Q: What surface does this minibinder cover on its target, the flagellar operon protein TIGR03826 from Anaerosporobacter?

The target sequence is: MTLLNATSPNNIPTIRTCQRCHKLLTYTYGGPSLCPECIDKDKDDYSKVKEYIQSHANTTVFEVSQVTGVSLKVIMQFVREDRVQIVDTKNKINLKE

The 65-residue starting binder is: SNFNEFGVSDEELMALLREMIIIVLINNYGVSEEEAEKVRKELEGFSLAKLLKKAPDIKIIEKPQ

The two are predicted to dock like this:
């Protein structure tokens, strides 16, 4: 029998779905978090964001999202993955409330 | 069902704004994880308008080498 078991040692299901389109992933354990189609879409989205940032110094997260059409949610995922960085260059966020 | 200009609900936008603020506090200002958690709780009480006022100039850059 193939390894179709979705149960981990803790009786927690290990069925994995694509983080973008939610279709079932073909891997039992390990492997990427996106299906092959969403890997390509994610690469395309990242290329658009990177190219805009490279050509537009001092751009904002909001400007990039509006101009490239890449959703804010996807851009924030790039930030979480440490592929791009966000900064506050004008001290607009102050901690004295 | 009600989506803003970024294609997300107002509630999702508020969550993203809170996350952006926390990331900048940790990475830009060197705020400890403990201090960041206190701020995270405080931000849960902010309106969308107040969050947008706090986050309008968060820049995005390529990862430095």
């Amino acid at each position: 029998m193939t390894l179709l078991n979705a149960t981990s040692p803790n009786n927690i299901p290990t069925i994995r779905t694509c983080q973008r389109c939610h279709k079932l992933l073909t891997y039992t354990y390990g492997g990427p978090s996106l299906c092959p189609e969403c890997i390509d879409k994610d690469k395309d989205d990242y290329s658009k964001v990177k190219e805009y940032i490279q050509s537009h110094a001092n751009t904002t997260v909001f400007e990039v999202s509006q101009v490239t059409g890449v959703s804010l949610k996807v851009i924030m995922q790039f930030v979480r993955e440490d592929r791009v960085q966000i900064v506050d260059t004008k001290n607009k966020i102050n901690l004295k409330e | 069902s009600n989506f803003n200009e970024f294609g997300v609900s107002d509630e999702e936008l508020m969550a993203l704004l809170r996350e952006m603020i926390i990331i900048v506090l940790i990475n830009n200002y060197g705020v400890s994880e403990e201090e960041a958690e206190k701020v995270r709780k405080e931000l849960e009480g902010f309106s969308l308008a107040k969050l947008l006022k706090k986050a309008p100039d968060i820049k995005i850059i390529e990862k430095p080498q």

A: It covers a hydrophobic helical face and an adjoining strand edge. The binder's first helix lies across target F62, L72, M76 and I86, with salt bridges to K73 and R80 at the rim, while a short binder strand pairs with target Q85 and V87. All structures and binding effects here are computed, not measured. The starting binder is the first baseline, meaning the best design so far.

Q: What happens when the binder gets E12->Q, M20->Y, I23->G and A55->W?

A: Predicted binding is much weaker, and no reliable pose emerges. In the baseline, M20 sits among target V61, F62, L72, M76 and I86, while I23 covers target V79 and I86. Tyrosine may fit poorly and glycine may loosen the helix, but neither effect is isolated.

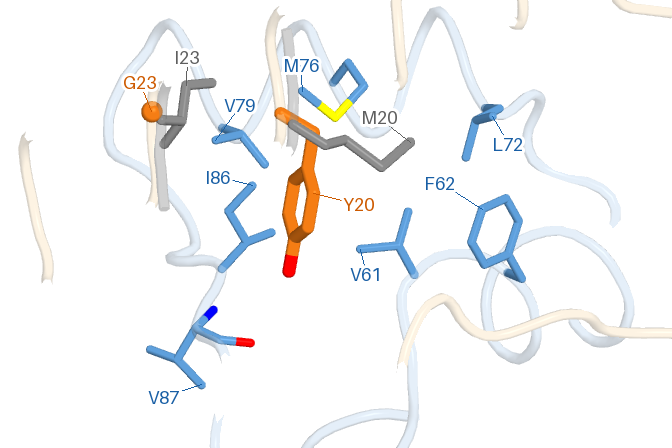
M20->Y and I23->G overlaid on the baseline pose near target F62, M76 and I86, with old side chains gray, new ones orange and target residues blue. These views use one predicted model apiece and draw its polar contacts as dashes; the text follows the consensus of the predictions, so the two can differ.

Q: How about I21->V, V31->W and K59->R?

A: Predicted binding is essentially unchanged, so the baseline stays. Like the lysine, R59 hydrogen-bonds to target N58 and pairs with the backbone of target V87. The other two positions hardly engage the target before or after.

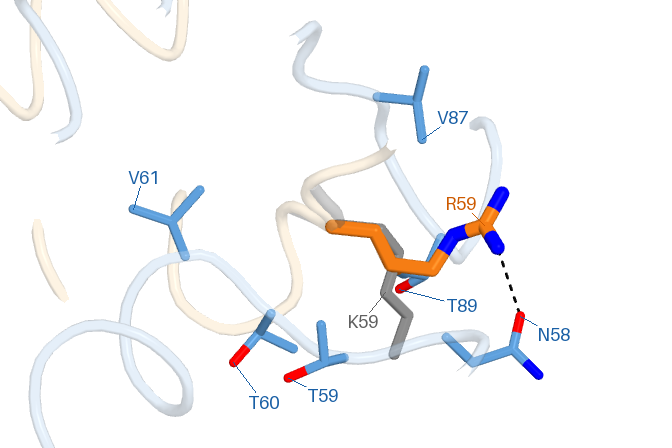
K59->R beside target N58, T60, V87 and T89.

Q: And E12->G, L16->F and I60->V?

A: This is expected to be a much weaker binder. It cannot be placed with confidence, so only the old contacts offer clues: E12 pairs with target K73, L16 rests on target L72 and M76, and I60 nestles among target I53, V84 and I86. Disturbing helix and strand together may be too much.

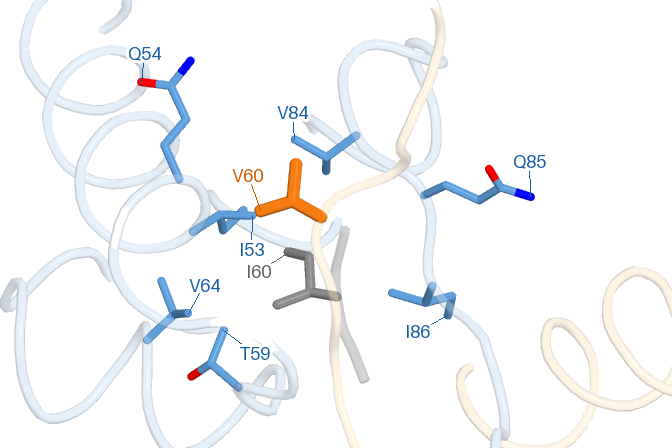
I60->V overlaid on the baseline pose among target I53, V84 and I86.

Q: What do E19->K, I61->M and E62->H do?

A: Predicted binding is weaker. The salt bridge from E19 to target R80 gives way to two neighboring positive charges, a plausible cost. M61 keeps the backbone bond to target Q85, and H62 leaves target Q54 for Y46 and K50.

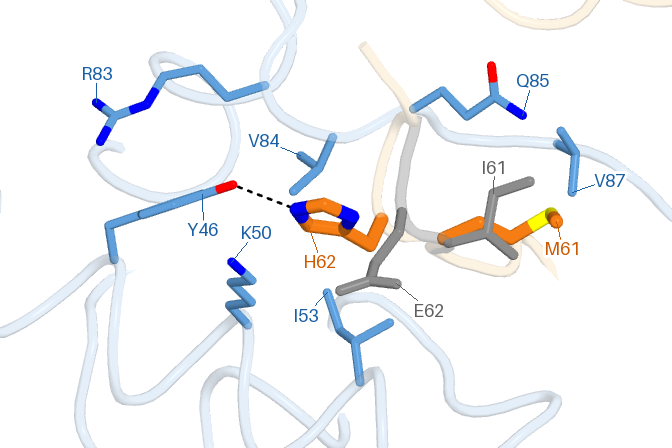
E62->H and I61->M with target Y46, K50, Q85 and V87.

Q: What about D57->N, K59->G, E62->L and P64->L?

A: The design is expected to bind about as well as the baseline, which stays. N57 loses the salt bridge to target K92, and L64 lets go of target Q85. However, G59 retains its backbone pairing and L62 lies against target K50, I53 and Q54, so gains may offset losses.

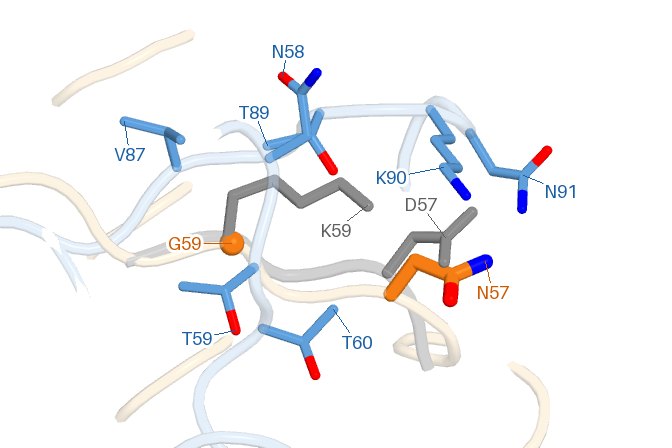
K59->G and D57->N near target N58, V87, T89 and K90.

Q: How does the design with L16->A, D57->F, I60->M and K63->N fare?

A: Predicted binding is about level, and nothing is carried forward. Salt bridges to target K73, D82 and K92 disappear. Perhaps in compensation, F57 spreads over target N58, T59 and T60, while A16 still reaches target L72 and M76, and flexible M60 still meets target I53 and V84.

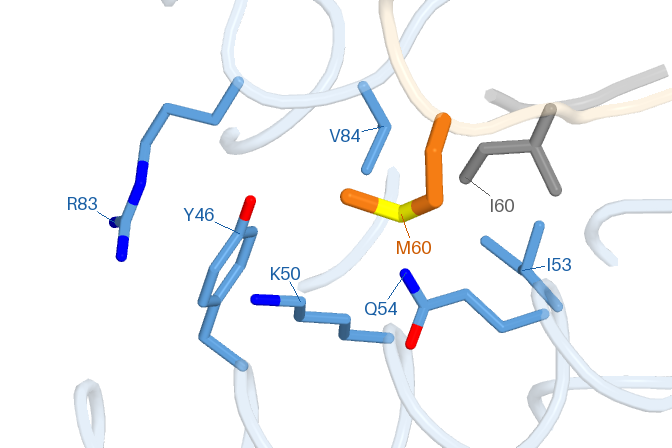
I60->M near target K50, I53, Q54 and V84, with the old binder overlaid on the new pose.

Q: Suppose the substitutions are Y29->E, K59->G and I61->K?

A: There is little change in predicted binding, so the baseline holds. E29 replaces hydrogen bonds to target D88 and N91 with a negative charge beside D88, which looks unfavorable. The strand keeps its backbone bonds to target Q85 and V87, and new packing elsewhere may help.

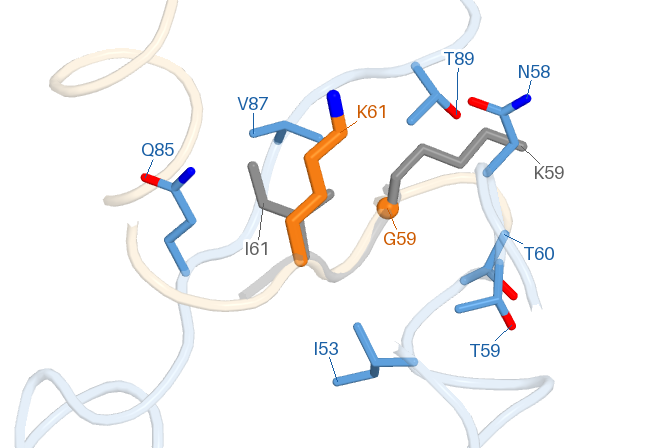
K59->G and I61->K alongside target N58, Q85 and V87.

Q: What comes of E19->W, I23->F and I60->H?

A: A much weaker binder is expected, with no dependable pose. Tryptophan cannot reproduce E19's salt bridge to target R80. Both isoleucines normally touch target I86, and rings, particularly the polar histidine, may suit those hydrophobic sites poorly.

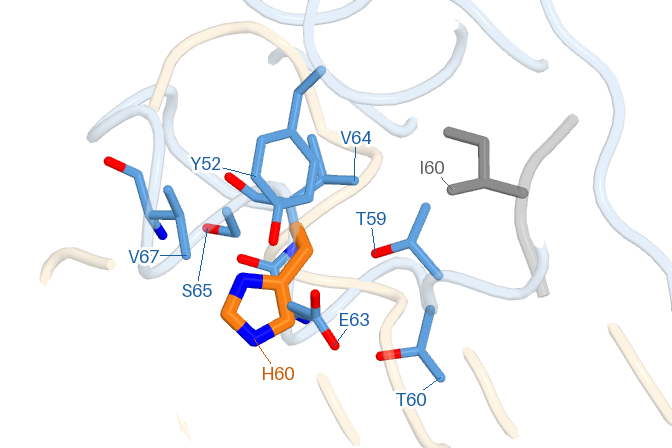
I60->H overlaid on the baseline pose near target Y52, T59 and V64.

Q: And Y29->R, K50->R and K59->E?

A: Predicted binding is stronger, and all three enter the baseline. R29 forms a salt bridge with target D88, where tyrosine offered a hydrogen bond. Binder position 50, previously without a steady partner, now bonds to the backbone of target L95. E59 hydrogen-bonds to target T89 and removes a positive charge beside target K90. Better charge matching is a likely reason, though no single substitution can take the credit.

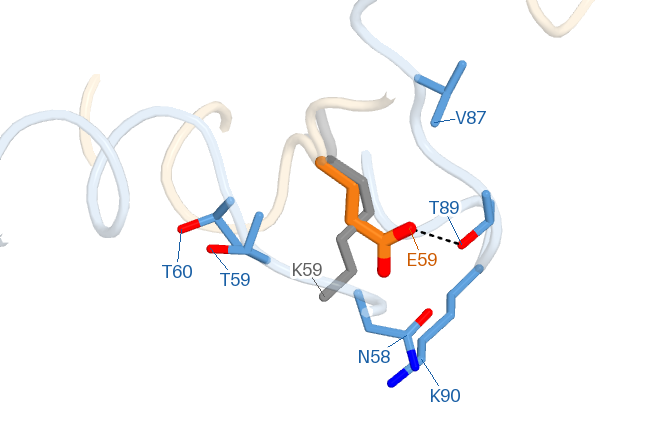
K59->E beside target N58, T89 and K90.

Q: From that baseline, what do V24->I, I58->V and I61->K do?

A: They leave predicted binding about the same and are not adopted. I24 touches target I86, V87, D88 and I93, just as valine does. The shorter V58 loses target I93, while K61 adds a hydrogen bond to the backbone of target A57.

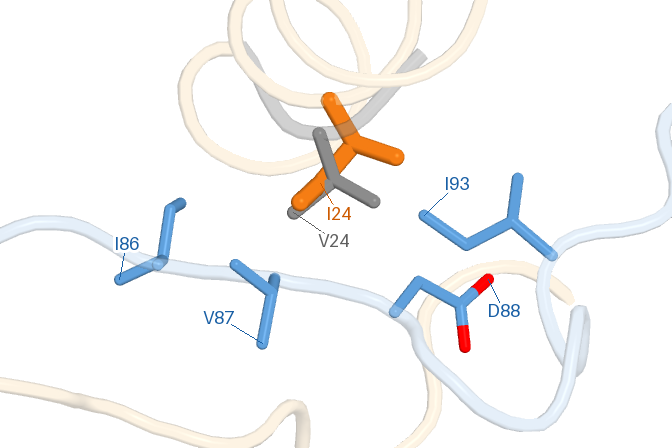
V24->I against target I86, V87, D88 and I93.

Q: What about M20->A, N27->A and F46->M?

A: Predicted binding is far weaker, and the binder's placement becomes uncertain. Alanine probably cannot fill the space M20 occupies among target V61, F62, M76 and I86. N27 has no steady contact to lose, but F46 rests on target L95, so its replacement may contribute.

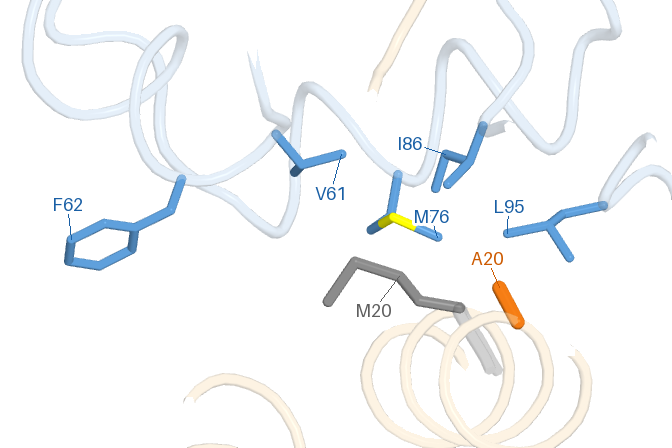
M20->A with target V61, F62, M76 and I86.

Q: How do R50->I, P56->M, I60->Y and K63->W turn out?

A: The design is expected to be a weaker binder. Y60 leaves the hydrophobic site at target I53, V84 and I86 for target N58, V87 and T89, perhaps because its hydroxyl is hard to bury. I50 loses the hydrogen bond to target L95, and W63 the salt bridge to target D82.

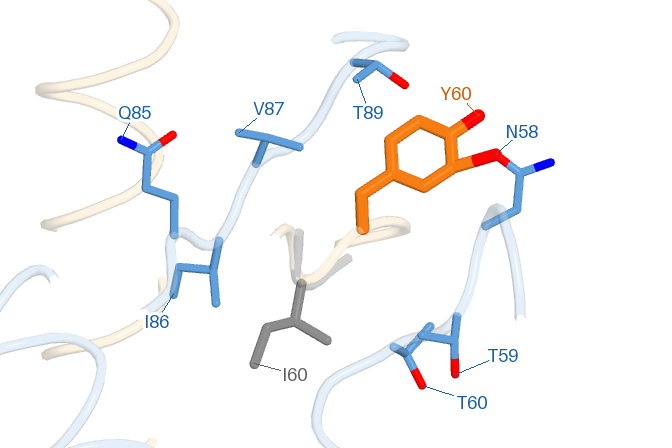
I60->Y near target N58, I86, V87 and T89.

Q: And N28->Y, E42->Q, K54->E and E59->H?

A: Together they make predicted binding weaker. Y28, E54 and H59 give up hydrogen bonds to target D88, E97 and T89, respectively. Q42 gains one to the backbone of target L95, apparently too little to compensate.

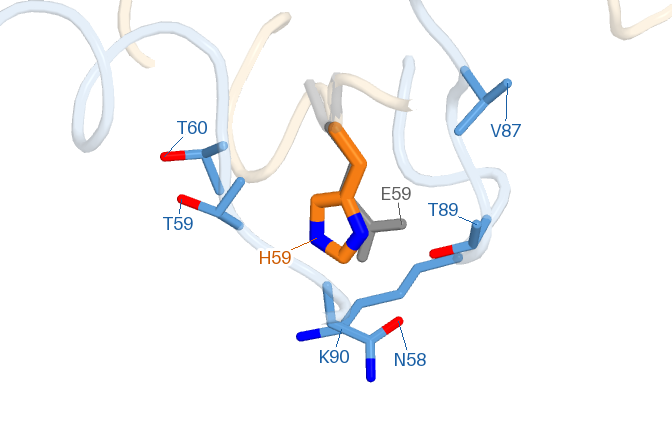
E59->H beside target N58, T60 and T89.

Q: What follows from L16->K, I23->N, V39->S and K63->R?

A: This design is expected to be a far weaker binder. The pose shifts: K16 leaves target L72, K73 and M76, N23 leaves target V79 and I86, and S39 leaves target L95. Charged or polar groups probably make poor partners for these largely nonpolar surfaces. R63 stays against target D82, without the salt bridge.

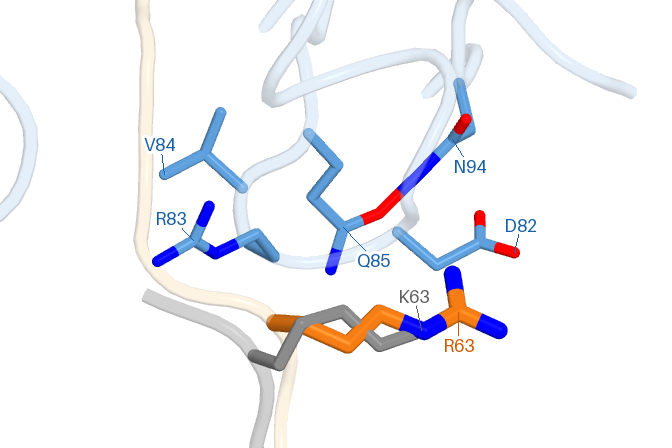
K63->R near target D82, R83 and V84.

Q: What about E42->V, K54->R and E62->R?

A: Here predicted binding is weaker. K54 hydrogen-bonds to the backbone of target N94 and E97, whereas R54 only grazes that tail. R62 still touches target Q54 but no longer hydrogen-bonds to it. These lost polar contacts may explain the decline.

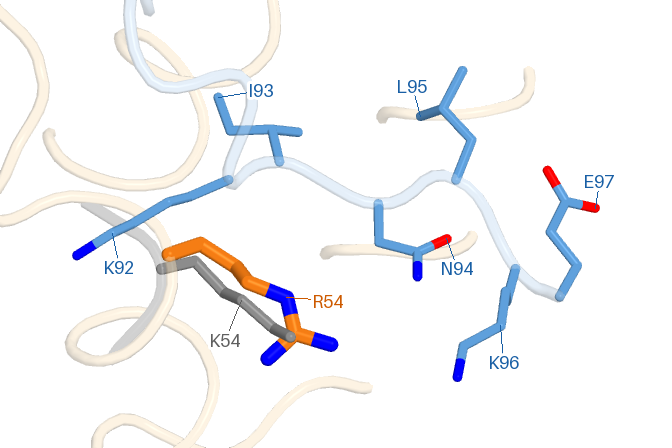
K54->R beside target N94, L95 and E97.

Q: How does the binder respond to L13->M, N27->V, I60->F and E62->H?

A: Its predicted binding is weaker, even though F60 reaches further, to target V64 and I75, and M13 settles against target F62 and L72. Binder I58 loses its backbone bond to target V61, and binder K63 its salt bridge to target D82. The larger ring may displace the neighboring backbone.

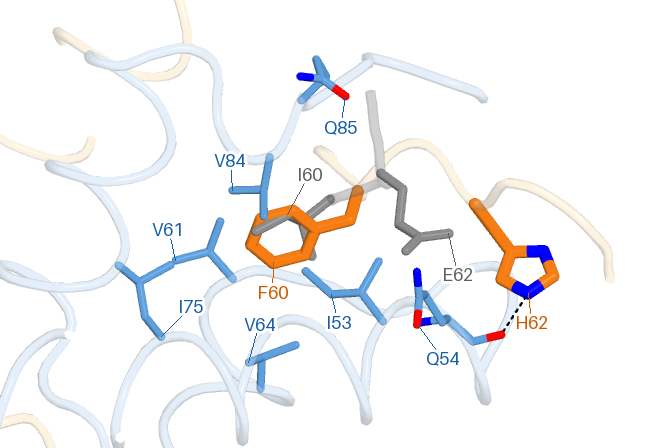
I60->F and E62->H among target I53, Q54, V64 and I75.

Q: And N28->Q, R40->E and E62->L?

A: Predicted binding is comparable, so the baseline remains. Q28 preserves the hydrogen bond to the backbone of target D88, and position 40 has no steady contact either way. L62 trades a hydrogen bond to target Q54 for wider packing on target K50 and I53.

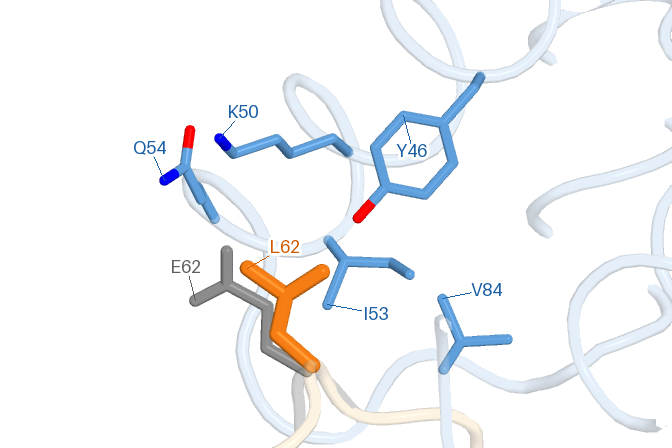
E62->L against target K50, I53 and Q54.

Q: What happens with V24->I, N28->Q, I61->K and K63->R?

A: This is expected to be a stronger binder, and all four join the baseline. I24 and Q28 keep their predecessors' contacts around target V87 and D88, K61 still pairs with target Q85, and R63 lies along target D82 to V84 without the salt bridge. Elsewhere, binder E5 gains a hydrogen bond to target Q66, and binder F6 a backbone bond to target L72. Each substitution also appears in a design that brings no improvement, and the local contacts do not explain the gain.

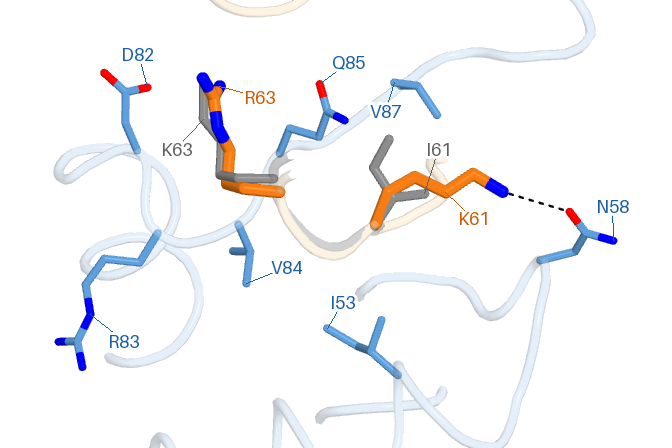
I61->K and K63->R with target D82, R83, Q85 and V87.

Q: Which design is best overall?

A: That one, which is expected to be a stronger binder than the start and has a confidently modelled interface. It carries V24->I, N28->Q, Y29->R, K50->R, K59->E, I61->K and K63->R.

Its sequence is: SNFNEFGVSDEELMALLREMIIIILINQRGVSEEEAEKVRKELEGFSLARLLKKAPDIEIKERPQ

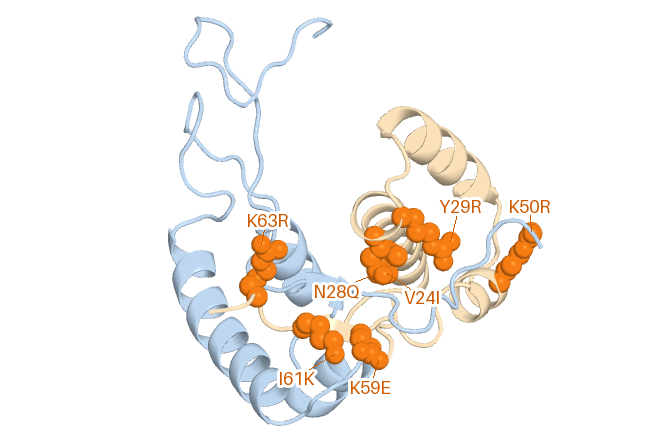
The whole final complex, with the target pale blue, the binder pale orange and side chains that differ from the start as orange spheres.

Q: So what does this target want from a binder?

A: Because substitutions come in groups, each preference is an inference. The predictions favor a nonpolar helix face, with binder L16, M20, I23 and valine or isoleucine at 24 covering target F62, L72, M76 and I86. Every design replacing M20 or I23 is predicted to bind far more weakly, while position 16 accepts alanine in one combination.

They also favor a strand paired with target Q85 and V87, with binder I58 bonded to the backbone of target V61 and I60 filling the site beside target I53 and V84. Methionine is tolerated at 60, but designs with valine or an aromatic ring there fare worse.

Around that core, the predictions favor complementary polar partners: binder E19 for target R80, binder R29 for target D88, binder E59 for target T89, an amide at binder position 28, and binder K54 for the target's tail. They disfavor a positive charge at binder position 19, histidine or arginine at 62, and polar side chains on the helix's hydrophobic face.